# A nanobody against an actinomycete cupin domain protein

The target is a cupin domain protein from Actinomycetes, possibly one domain of a longer chain: MTTWVLSGDDGRNGLTVARIRVVRPASRRPEDQRVHPGRDWFTVLSGTIELLLGEREVLVHEGEAASFSTMTPHAFGARGGPAEVIAVFDPDGERNHVDA

The starting binder is a nanobody, numbered sequentially rather than by an antibody scheme: QVQLQESGGGLVQAGGSLRLSCAASGSISSIDVNGWYRQAPGKQRELVAVIHRGSTYYADSVKGRFTISRDNAKNTVYLQMDSLRPEDTAVYYCNAASIFNYEDNYWGQGTQVTVSS

The site runs from loops carrying the target's Met1, Arg34, His36 and Pro37 to strands carrying its Thr16, His74, Phe76 and Phe89. The binder's CDR3 loop lays Ile99, Phe100 and Tyr102 across this surface, while CDR2 approaches the target's Asp9, Pro37 and Met71.

All structures and binding effects here are computed predictions, and none is an experimental result. Each mutant is made from, and compared with, the template, meaning the best design so far.

## CDR3 and its neighbours

Does the H52F+S98G+Y102F+N105Y mutant bind the target more tightly or more loosely than the template? Far more loosely, by prediction. In the template, the binder's His52 rests on target Phe89, and its Ser98, Tyr102 and Asn105 hydrogen-bond to target Arg34, His74 and Asp32, respectively. The mutant cannot be placed reliably, so its contacts are unknown and no single substitution can be blamed.

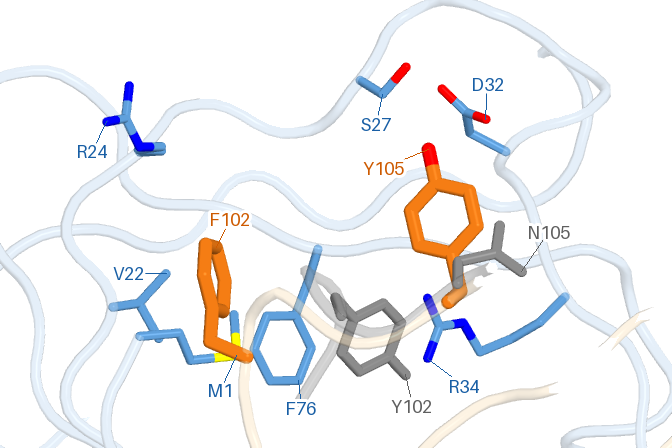
Y102F and N105Y laid onto the template's pose near target Arg34, Asp32 and Phe76, with old side chains gray, new ones orange and target residues blue. The close-ups each come from a single predicted structure, whose polar contacts are dashed; the description keeps to bonds found in a majority of the models.

Would N101G+Y102F hurt how this binder sticks? No, it is predicted to have no real effect, and the template stays. The pose does shift. Gly101 gives up the asparagine's contact with target Met1. Phe102, lacking a hydroxyl, leaves target His74 and settles among Ile20, Val22, Ile49, Phe76 and Val85. This greasy setting and new framework hydrogen bonds may offset the losses.

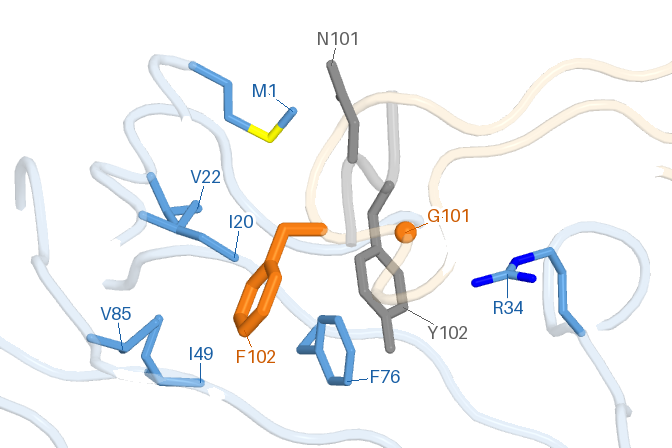
Y102F and N101G with target Met1, Ile20, Val22, Arg34 and Phe76.

Is V50L+R53K+N105E deleterious to binding? Yes, severely so in the model, which finds no dependable pose. The binder's Val50 had touched target His36 and Pro37, and its Arg53 had paired with target Asp9. A glutamate at 105 could be repelled by target Asp32, but that is an inference, with three substitutions in play.

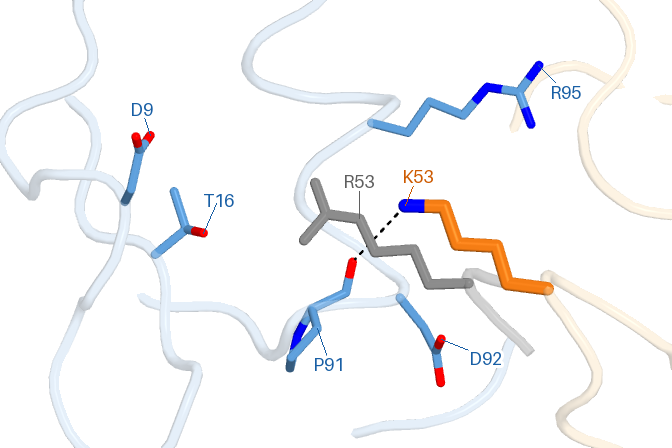
R53K with target Asp9, Thr16 and Asp92.

Does E103D tighten the grip or loosen it? Neither; predicted binding is about the same, and the template stands. The shorter acid keeps both the hydrogen bond to the target's Met1 backbone and the salt bridge with its Arg24, though it no longer packs against Met1. Elsewhere, binder Arg53 loses its salt bridge with target Asp9, at no evident cost.

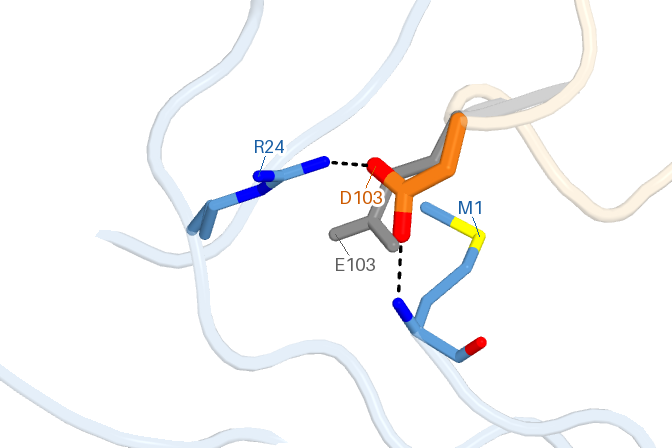
E103D with target Met1 and Arg24.

Would R53K+S98N+Y102H+E103D hurt? No, it should help, according to the model, and this mutant becomes the template. Lys53 abandons target Asp9 and only grazes Thr16. Asn98 keeps the backbone bond to target Arg34, and Asp103 still holds Met1 and Arg24. His102 trades the tyrosine's hydrogen bond with target His74 for one to the Phe76 backbone. E103D alone was neutral, and the contacts do not reveal where the gain comes from.

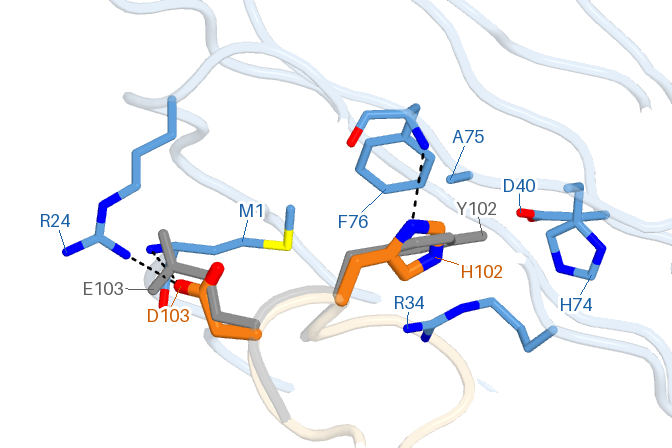
Y102H and E103D with target Met1, Arg24, Arg34, His74 and Phe76.

## CDR2 and the loops around Pro37

Is K53R+S55T+H102Y deleterious? No, it is predicted to be neutral, so it is not carried forward. Arg53 hydrogen-bonds to target Thr16, Thr55 packs against Pro37 where serine only brushed it, and Tyr102 swaps the bond to target Phe76 back for one to His74. Added contacts on a model need not add up to a better design.

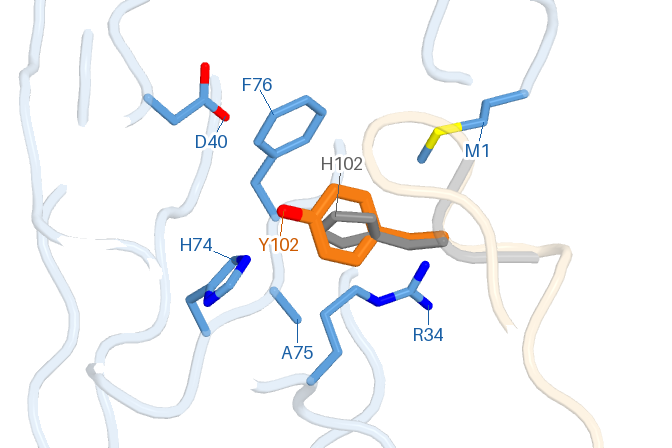
H102Y with target Met1, Arg34, His74 and Phe76.

Does the K53E mutant hold on more tightly or more loosely? Neither, by prediction, and the template is unchanged. Lys53 hardly reaches target Thr16, and Glu53 has no lasting partner at all. Tolerating a charge reversal suggests that this lysine contributes little.

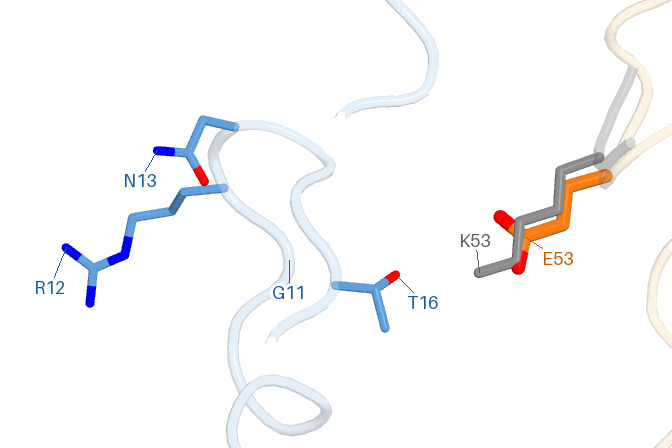
K53E with target Arg12, Asn13 and Thr16.

Would S55H+N101Q+D103V+N105Y hurt binding? Yes, it is predicted to hurt badly, and no trustworthy pose emerges. The binder's Ser55 had skimmed target Pro37 and Pro91, and its Asn101 had touched Met1. Valine at 103 cannot keep the salt bridge with target Arg24, and tyrosine at 105 replaces a small amide bonded to target Glu31 and Asp32. Either loss could matter, but neither is isolated.

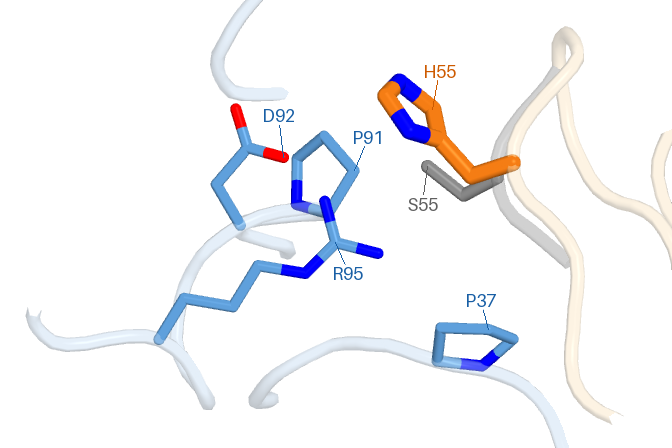
S55H laid onto the template's pose beside target Pro37, Pro91 and Asp92.

Is K53R+S55R deleterious? No, it is predicted to be advantageous, and it becomes the template. Arg53 packs against target Arg12 and bonds to Thr16. Where serine scarcely touched, Arg55 lies along target Pro37 and Pro91, hydrogen-bonds to Asn13 and the Arg12 backbone, and forms a salt bridge with Asp92. Arginine suits such a spot, with a hydrocarbon stem for the prolines and a charged tip for the acid. Since K53R also appeared in a neutral mutant, Arg55 is the likelier contributor, though it is not tested alone.

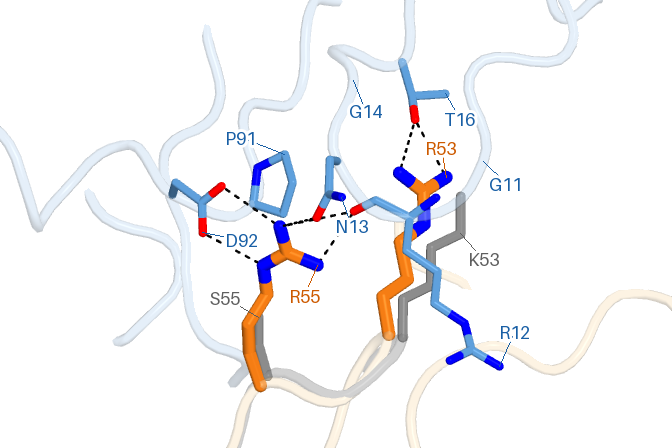
S55R and K53R with target Arg12, Asn13, Thr16, Pro91 and Asp92.

## The surface around Arg34 and His36

Does H102Y by itself bind more tightly or more loosely? About equally, the model says, so His102 stays. Both rings pack against target Met1, Arg34, Ala75 and Phe76. Tyrosine loses the bond to the Phe76 backbone and binder Arg55 lets go of target Asn13, while binder Asn101 and Asp104 gain backbone bonds to target Arg34. These changes appear to cancel.

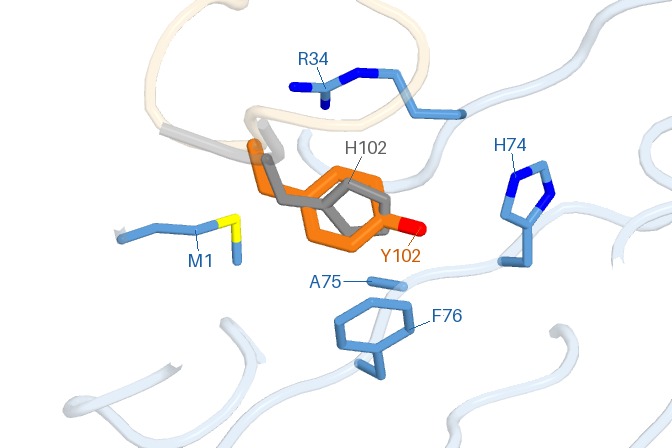
H102Y with target Met1, Arg34, Ala75 and Phe76.

Would Y57T+A97W+H102Y hurt? No, it is expected to help, and all three substitutions enter the template. Thr57 keeps the contact with target Met71 and adds Pro37. Ala97 had no stable contact, whereas Trp97 packs against target Arg34 and His36, both flat-ended side chains that suit a broad aromatic ring. Tyr102 now hydrogen-bonds to target His36 and His74.

The neighbours adjust too. Binder Phe100 leaves target Ala18, reaches Val5 and makes a backbone bond to Thr3, while binder Val33 loses target His36 and Asn98 loses Arg34. H102Y alone was neutral, so the gain presumably needs at least one of the other two substitutions.

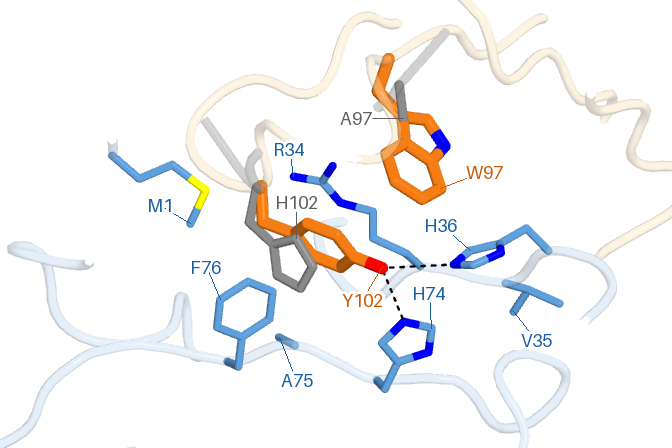
H102Y and A97W with target Arg34, His36, His74 and Phe76.

Is R53G+R55S+T57Y+W97A deleterious? Yes, strongly so by prediction. Gly53 loses target Thr16, Ser55 keeps Pro37 but loses Arg12, Pro91 and Asp92, and Tyr57 touches only Met71. Ala97 just grazes target Arg34, and binder Phe100 retreats from target Thr3 and Val5. Contacts fall away in both loops at once, so the cost cannot be apportioned.

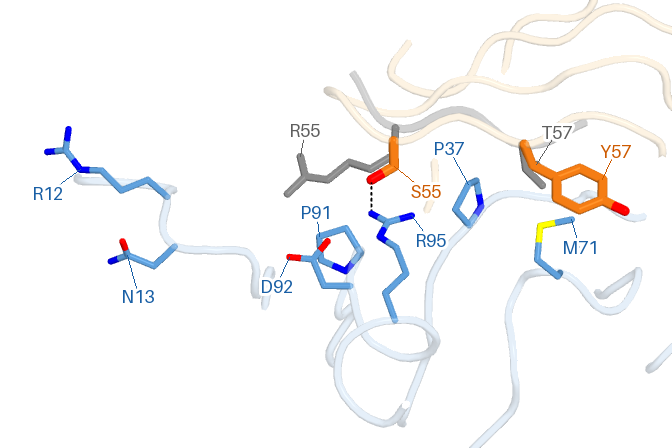
R55S and T57Y with target Pro37, Met71, Pro91 and Asp92.

Does T57Y+D103N bind more tightly or more loosely? More loosely, in the model. Tyr57 again keeps target Met71 without Pro37. Asn103 still touches target Met1 but loses the hydrogen bond to its backbone and the contact with Arg24, and binder Asn105 loses its bond to target Asp32. An acid at 103 plausibly suits this positively charged corner, although T57Y may share the blame.

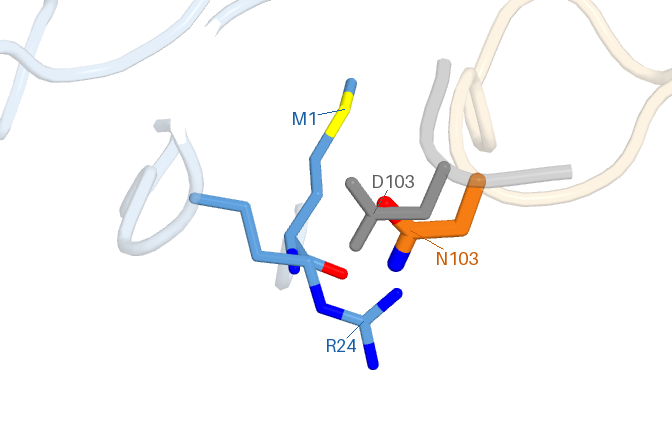
D103N with target Met1 and Arg24.

## The flanks of CDR3

Would N98S hurt how the binder sticks? No, it is predicted to help, and Ser98 joins the template. Neither asparagine nor serine keeps a consistent contact with the target here, so the contacts do not explain the gain. An effect on the loop's own shape is possible.

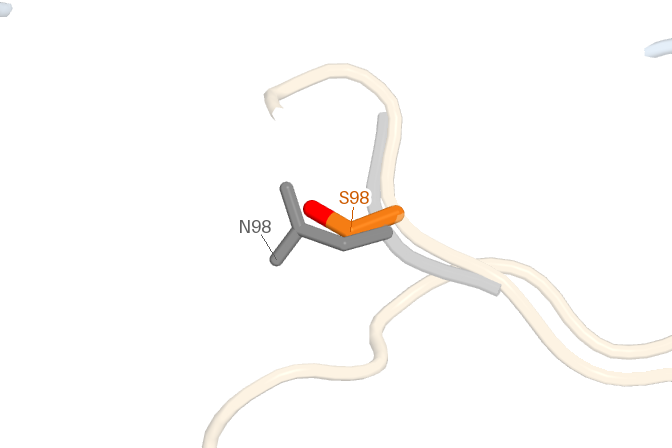
N98S, with no target residue close enough to be drawn.

Is N105R deleterious? Yes, it is predicted to weaken binding. Arg105 keeps the hydrogen bond to the target's Glu31 backbone, but loses the one to Asp32 and brings its positive charge close to target Arg34. Binder Phe100 also slips from target Thr3 and Val5 toward Ala18 and Ile20. Two nearby acids might seem to invite an arginine, yet the lost bond and the repulsion probably outweigh any attraction.

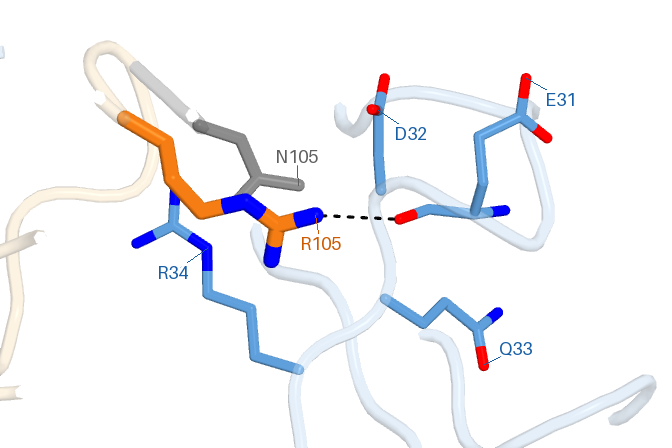
N105R with target Glu31, Asp32 and Arg34.

Does W97D bind more tightly or more loosely? Much more loosely, by prediction. Asp97 touches target Arg34 but forms no salt bridge with it and loses His36. Binder Leu47 parts from target Val35, and binder Phe100 from target Thr3. This lone substitution suggests that the position benefits far more from a broad ring than from a charge opposite to the target's.

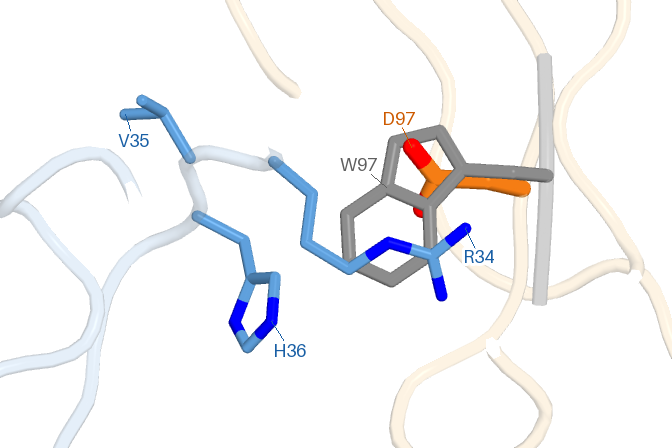
W97D with target Arg34, Val35 and His36.

Would R55T+W97F+I99V hurt? Yes, the predicted loss is large. Thr55 keeps target Pro37 but loses Pro91 and the Asp92 salt bridge. Phe97 still meets target Arg34 and His36, and Val99 still meets His36 and Phe89, each with a smaller surface. Binder Tyr102 loses its bonds to target Arg34 and His36, and binder Phe100 leaves Val5. Smaller side chains may support the loop less well, but their effect cannot be separated from the missing salt bridge.

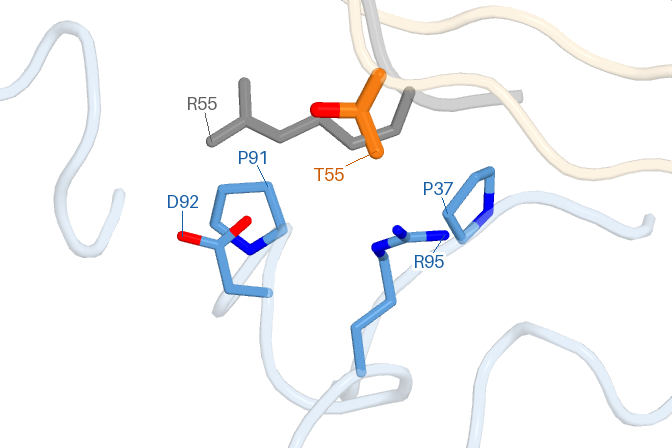
R55T with target Pro37, Pro91 and Asp92.

## The interface as a whole

The best design overall is the template that took up N98S: QVQLQESGGGLVQAGGSLRLSCAASGSISSIDVNGWYRQAPGKQRELVAVIHRGRTTYADSVKGRFTISRDNAKNTVYLQMDSLRPEDTAVYYCNAWSIFNYDDNYWGQGTQVTVSS

Its net difference from the start is S55R+Y57T+A97W+E103D, since positions 53, 98 and 102 have returned to their original residues. It is predicted to bind far better than the starting nanobody, with a confidently modelled interface.

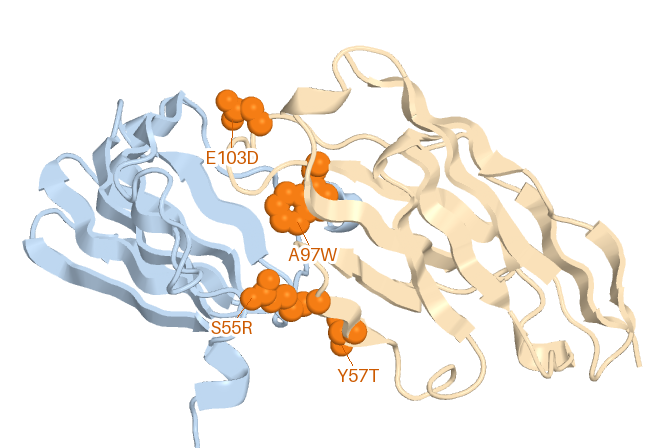
The whole final complex, with the target pale blue, the binder pale orange and the side chains that differ from the start as orange spheres.

What does this target want from a binder? The predictions favor an aromatic core in CDR3. Trp97 covers target Arg34 and His36, Ile99 meets His36 and Phe89, and Phe100 lies against Thr3, Val5 and Thr16. Position 102 carries a ring, finally a tyrosine bonded to both target histidines, though histidine served about equally earlier.

Around that core, the predictions favor a small serine at 98, an acid at 103 beside target Met1, and a compact, neutral asparagine at 105 for target Glu31 and Asp32. In CDR2 they favor arginine at 55, reaching past the target's prolines to Asp92, and threonine at 57 against Met71, though neither is tested alone. Position 53 appears more forgiving.

The clearest things to avoid are aspartate in place of Trp97 and arginine at 105, next to target Arg34. Every mutant that replaces Asn105, removes the acid at 103 or shortens Arg55 is also predicted to bind worse, although most of them carry other substitutions too.